The target is a B1 protein-like protein from Ditrysia.

Target sequence: MKTFLFLVFVMAVAGQAVEAHNVHLSQAQKEKAQQYTVECQKETGVKPELLLEAKQGKLSDDDALKKFTLCFFKKSGIVDGEGKLNVETALSKLPEGVDKADAKKLLEECRKKTGKDAADTAFAILKCYSQGTKTHVLF

Starting 69-residue minibinder: NRLQQKLQKILKKIRLIRDAIEDMAHEAGHHGGFAGWFFAGIAPVVIPQLVEEVERDLEELEELIEELQ

Modelled complex:
Amino acid sequence: MKTFLFLVFVMAVAGQAVEAHNVHLSQAQKEKAQQYTVECQKETGVKPELLLEAKQGKLSDDDALKKFTLCFFKKSGIVDGEGKLNVETALSKLPEGVDKADAKKLLEECRKKTGKDAADTAFAILKCYSQGTKTHVLF
Amino acid sequence: NRLQQKLQKILKKIRLIRDAIEDMAHEAGHHGGFAGWFFAGIAPVVIPQLVEEVERDLEELEELIEELQ
């Protein structure tokens, strides 16, 4: 009796897992992100530790990291030379499976962020979006 | 002291590498947003750099230990 109920529970959980969709970047998107990372690290001199800390959620108030962010955004075409975000271009860079309506709303809010210069502005936009996605956890 | 400080710096780098490897293992099941795209290139580029730094730091630590003996 208990073994049967456990098997039914496992089957129900497996059914839920099959309905879950992974969000994936294409191989081309991954290769471009790596290329931009190499180029922008070379241009800015940002320390590797700061980049990994940023990936893990610690966005240090570091000038090289801010310049790296701007460099990456400019190379990908999502900001212009003044650091102004193009929301439609940014949406085109999102992985498949992301709710674009929710992402667009957040990007429209975050593009209003400004800083003392273009690098500071780009970094503020990144911080805004990173914080926003934490509060809009998708099921 | 210098030995303790050197060890702490090495441990910090090792923890960053471990966490980055664990994050890469979870990417297939993670939702990626705009931040996920921005960070997608970081781990493959930066982990080899940090491994080289740790190797150099360990060599310096070995030299320091020999000086204290």

The site is largely helical, with nonpolar target residues such as Leu51, Leu52, Phe68 and Phe72 bordered by charged Glu49, Glu53, Lys55 and Lys93. The binder engages it mainly through the second of its two helices. All structures and binding effects here are computed, not measured, and may be mistaken.

## Step 1: A28S/I42L

A28S/I42L leaves predicted binding unchanged, so the starting design remains the parent, the best design so far. Binder Leu42 keeps isoleucine's contact with target Leu51 but trades Leu52 for Thr37 and Phe68, perhaps an even exchange. Ser28, in the binder's loop, only grazes the target.

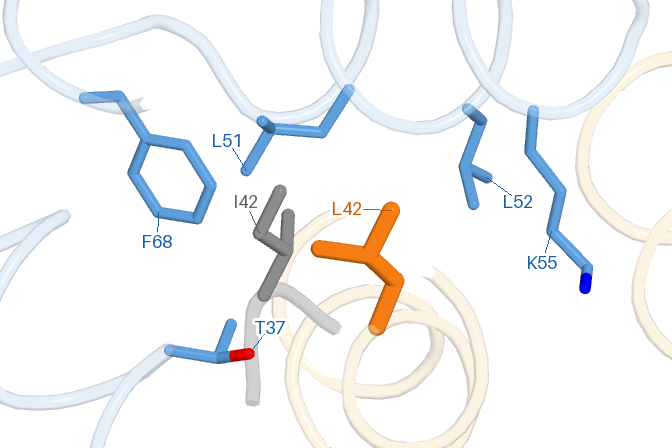
I42L beside target Thr37, Leu51, Leu52 and Phe68, with the old side chain gray, the new one orange and target residues blue. Here and below, any dashes link polar atoms that lie close in one sampled model; the text follows the consensus of the predictions, so the two can differ.

## Step 2: F39Y/Q49E

F39Y/Q49E is predicted to be harmless but is not kept. Both second-helix swaps preserve their contacts: binder Tyr39 rests on target Ala54 and Lys55 as phenylalanine does, and binder Glu49 retains the hydrogen bond to target Gln41.

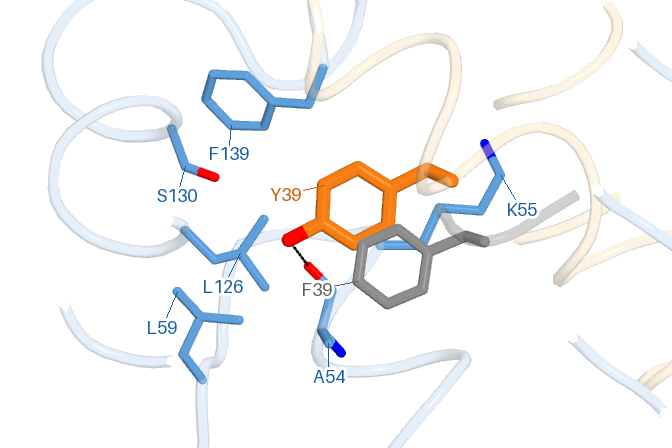
F39Y with target Ala54, Lys55, Leu126 and Ser130.

## Step 3: G41V/P44L

G41V/P44L is expected to reduce affinity and is dropped. Binder Val41 presses on target Ala33 and Gln34, which glycine only brushes, while binder Leu44 exchanges proline's contact with target Gln34 for Val18. The added bulk may shift the second helix, as binder Phe38 loses target Thr69.

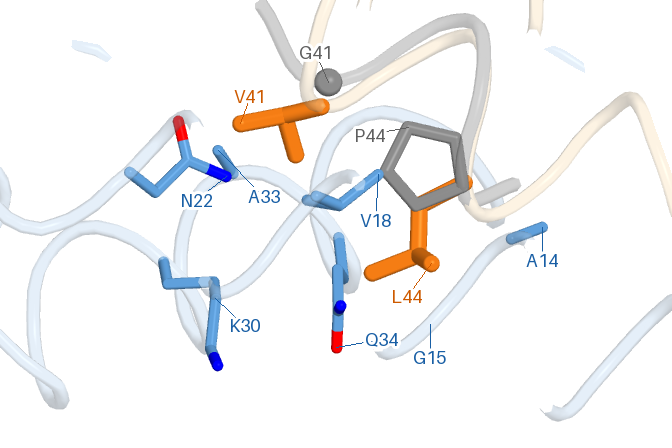
G41V/P44L near target Val18, Ala33 and Gln34, with the old binder overlaid on the new pose.

## Step 4: W37H/L68A

Predicted binding is unchanged with W37H/L68A, and the parent stays. Binder Trp37 lies against target Leu25, Phe72, Ser76, Ile78 and Lys93, whereas histidine makes only glancing contacts, suggesting that the large ring is dispensable. Binder position 68 has no stable contact either way.

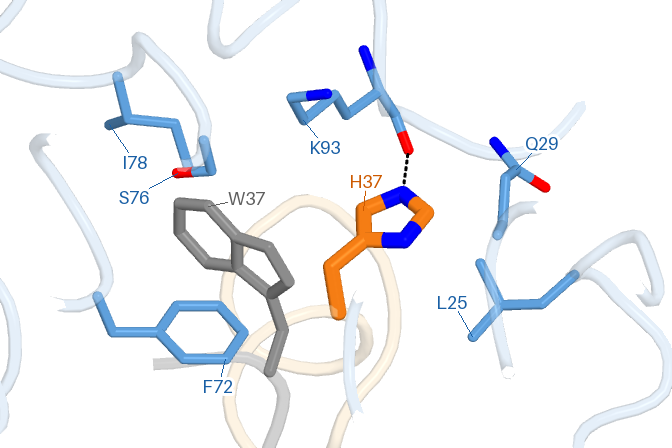
W37H among target Leu25, Phe72, Ile78 and Lys93.

## Step 5: V46W/E53K

V46W/E53K is predicted to be very harmful and is discarded. The variant cannot be placed reliably. In the parent, binder Val46 fits against target Pro48, Leu51 and Leu52, where tryptophan may be too large. Any benefit from removing binder Glu53's negative charge near target Glu49 is hidden.

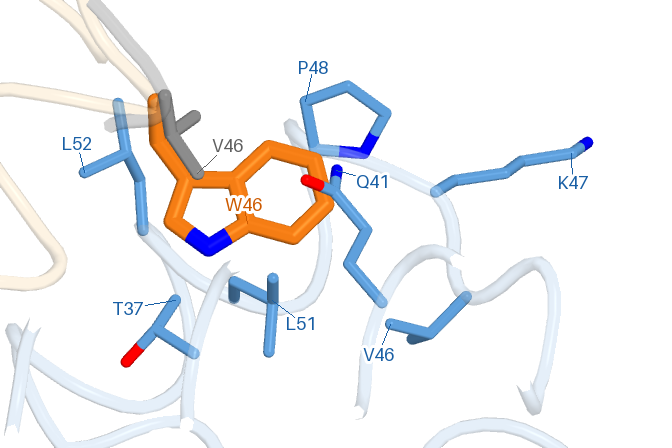
V46W overlaid on the parent's pose, near target Pro48, Leu51 and Leu52.

## Step 6: A25L/W37E

A25L/W37E improves predicted binding and becomes the parent. Binder Glu37 gives up most of tryptophan's packing but still touches target Phe72 and forms a salt bridge with Lys93. Charge pairing plausibly suits this spot better than bulk. Leu25 in the binder's first helix has no stable target contact, though it could act indirectly.

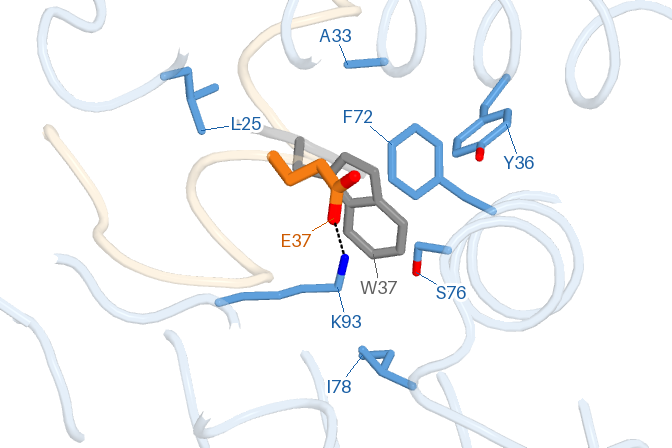
W37E with target Phe72, Ser76 and Lys93.

## Step 7: A43M/V45Y

A43M/V45Y gives a much poorer predicted binder and is rejected. No dependable binding geometry emerges. The parent's Ala43 sits against target Lys55, and its Val45 against target Thr37 and Val38, so enlarging both may crowd the second helix out.

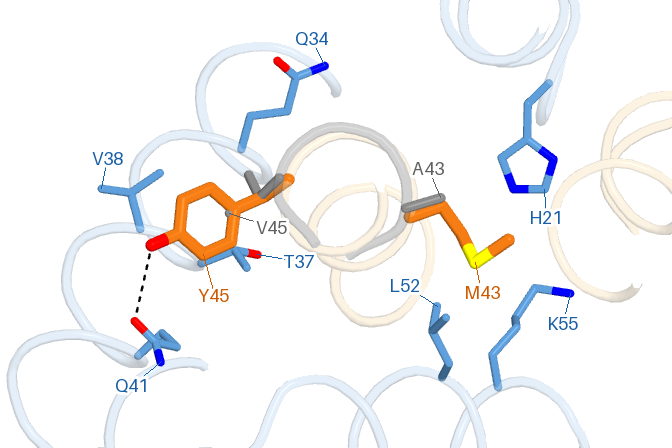
A43M/V45Y with target Gln34, Thr37, Val38 and Lys55.

## Step 8: F39R/P48G

F39R/P48G is expected to hurt and is not kept. Binder Arg39 hydrogen-bonds to the backbone of target Lys55, but brings like charges together and loses phenylalanine's contacts with target Ala54 and Leu126. Binder position 48 makes no lasting contact, although glycine there could loosen the helix.

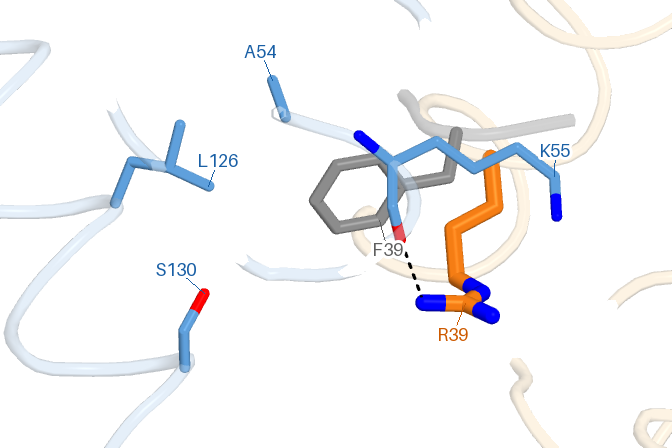
F39R beside target Ala54, Lys55 and Leu126.

## Step 9: I21L/F34M

I21L/F34M is predicted to be harmless, and the parent stands. Binder Met34 keeps phenylalanine's contacts with target Ile78, Leu107 and Tyr129 but loses Phe73 and Ala90, so a flexible nonpolar side chain may suffice. Leu21 in the binder's first helix picks up target Val13.

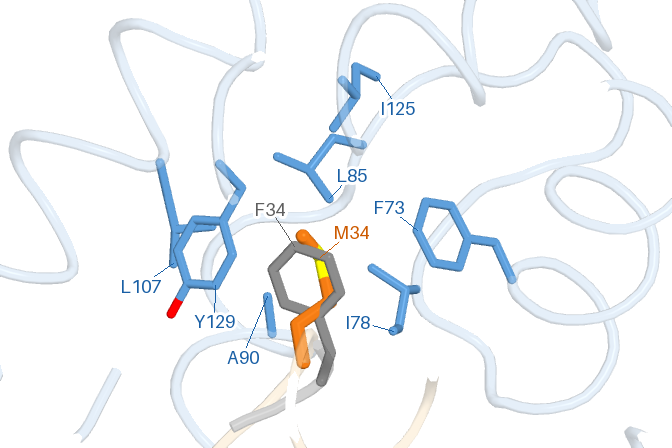
F34M among target Phe73, Ile78, Leu107 and Tyr129.

## Step 10: D19E/E37W

Predicted binding is reduced by D19E/E37W, which is dropped. Binder Trp37 recovers its broad packing but forfeits the salt bridge to target Lys93, while binder position 19 only skims target Gln56 before and after. With binder Leu25 still present, this points to Glu37 as the likelier contributor in step 6.

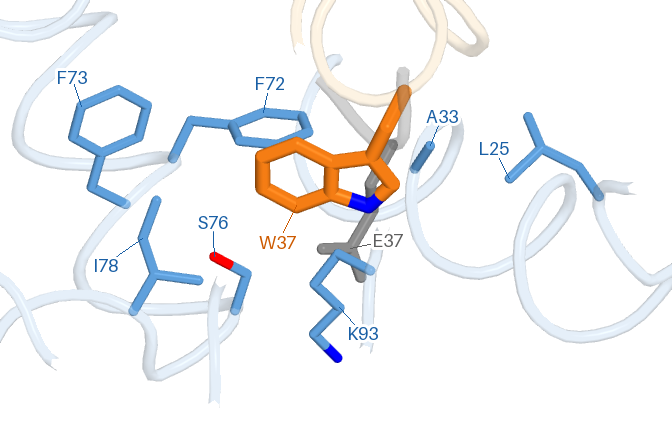
E37W with target Leu25, Phe72, Ile78 and Lys93.

## Step 11: F39Y/V46A

F39Y/V46A is expected to enhance affinity and is carried forward. Binder Tyr39 stays on target Lys55 and trades packing on Ala54 and Leu126 for a hydrogen bond to Ser130. The smaller binder Ala46 keeps target Pro48 and Leu52 but releases Leu51. In step 2, F39Y comes with neither this bond nor a gain, so its value may depend on context, or Ala46 may be responsible.

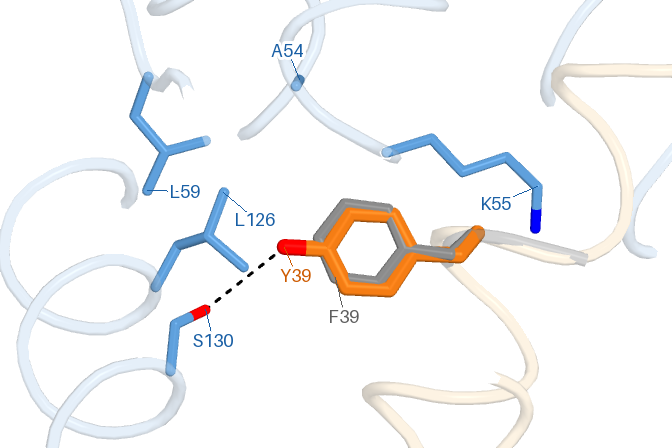
F39Y beside target Lys55, Leu126 and Ser130.

## Step 12: M24K/V45Y

M24K/V45Y is predicted to be harmful and is set aside. Binder Lys24 loses methionine's nonpolar contacts with target Ala17 and Val18. Binder Tyr45 leaves target Val38, reaches Leu51 and hydrogen-bonds to Gln41, which loses its bond to binder Gln49. The new bond may therefore merely replace an old one.

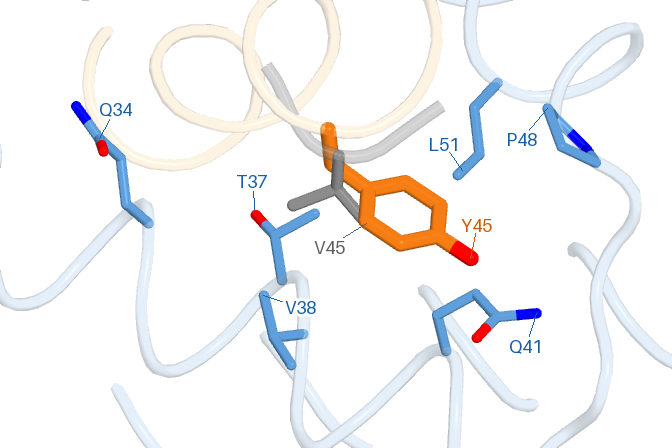
V45Y with target Thr37, Val38, Gln41 and Leu51.

## Step 13: G33I/L50R

G33I/L50R sharply reduces predicted binding and is rejected. The modelled complex is too uncertain to interpret. The parent's loop residue Gly33 shares a backbone hydrogen bond with target Lys93, in a geometry that branched isoleucine may not allow. Arginine might suit target Glu49, which binder Leu50 touches, but its separate effect is unknown.

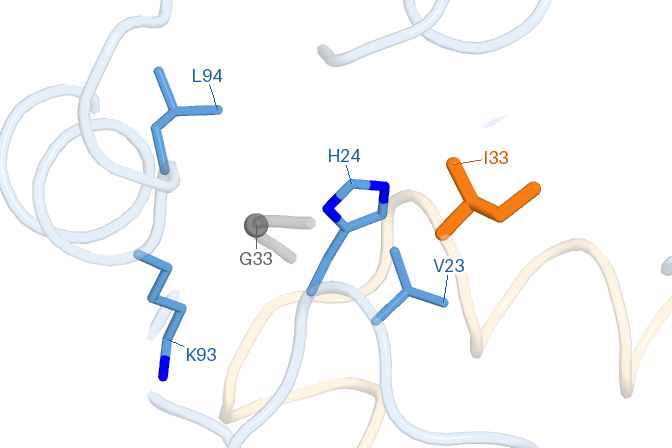
G33I overlaid on the parent's pose, near target Lys93 and Leu94.

## Step 14: I42F/I47K

I42F/I47K is expected to hurt greatly and is discarded. No trustworthy placement is found. Both parent isoleucines touch target Leu52, and binder Ile42 also meets target Leu51 and Lys55. A rigid ring may not fit there, and lysine may be costly to bury against a nonpolar surface.

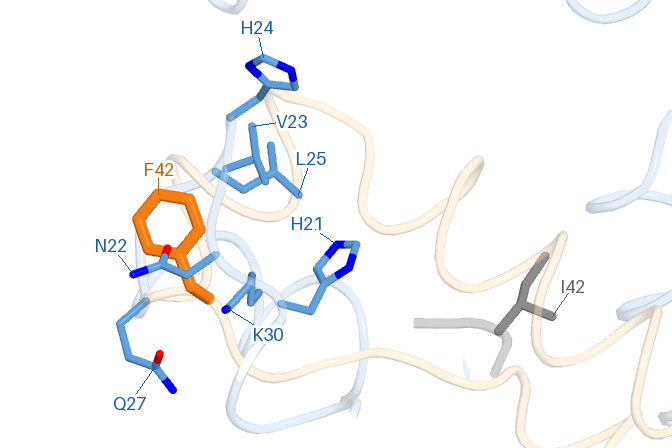
I42F overlaid on the parent's pose, with target His21, Asn22, Val23 and Leu25.

## Step 15: D19T/D23S

D19T/D23S leaves predicted binding unchanged and is not adopted. In the binder's first helix, Thr19 settles against target Gln56, which aspartate only grazes, while binder Ser23 loses a hydrogen bond to the same residue. These effects may cancel, or both may be minor.

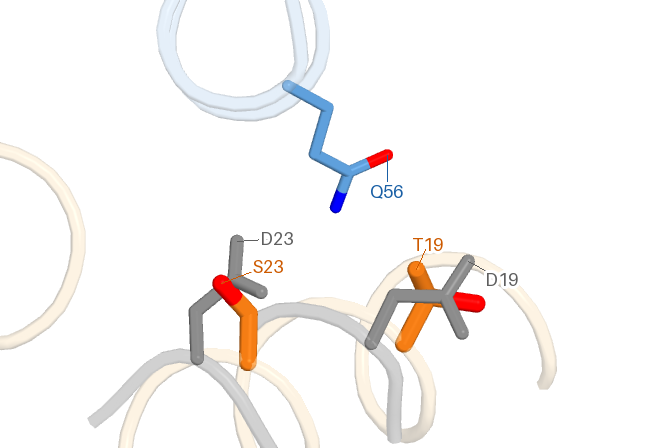
D19T/D23S beside target Gln56.

## Step 16: A28P/I47V

A28P/I47V is predicted to be helpful and is kept. Binder Pro28 meets target His21, where alanine has no stable contact, and may stiffen the loop. Nearby, binder Gly32 gains a backbone hydrogen bond with target Phe139. Binder Val47 keeps target Leu52 and adds Val18. Either swap could account for the gain.

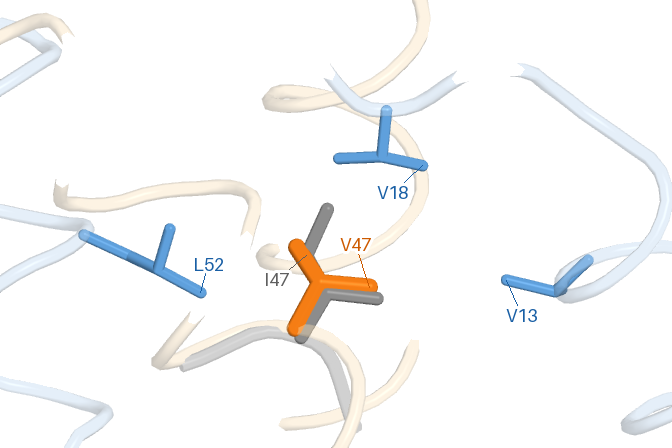
I47V with target Val13, Val18 and Leu52.

## What the target wants from a binder

The best design comes from step 16. It carries A25L/A28P/W37E/F39Y/V46A/I47V and is a far better predicted binder than the starting design.

Final sequence: NRLQQKLQKILKKIRLIRDAIEDMLHEPGHHGGFAGEFYAGIAPVAVPQLVEEVERDLEELEELIEELQ

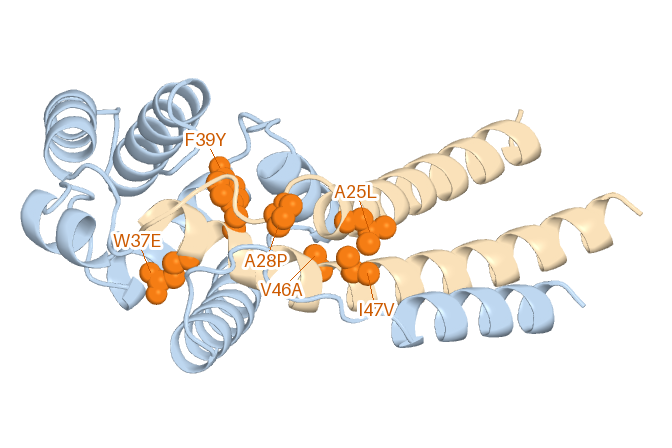
The final complex, with the target pale blue, the binder pale orange and side chains that differ from the start as orange spheres.

The predictions favor a largely nonpolar second helix. Binder Phe38, never varied, sits among target Phe68, Phe72 and Phe73, and binder position 34 accepts phenylalanine or methionine against target Ile78, Leu107 and Tyr129. Compact aliphatic side chains at binder positions 42, 43 and 45 to 47 suit the surface formed by target Thr37, Val38, Pro48, Leu51, Leu52 and Lys55.

Around this core, the favored designs pair binder Glu37 with target Lys93, Tyr39 with target Ser130, and Gln49 with target Gln41. Their loop keeps Gly33 and sets Pro28 against target His21.

The predictions argue against added bulk across binder positions 41 to 46, positive charge at 24, 39 or 47, and a branched residue at 33. Because every swap is tested in a pair, each of these preferences remains an inference.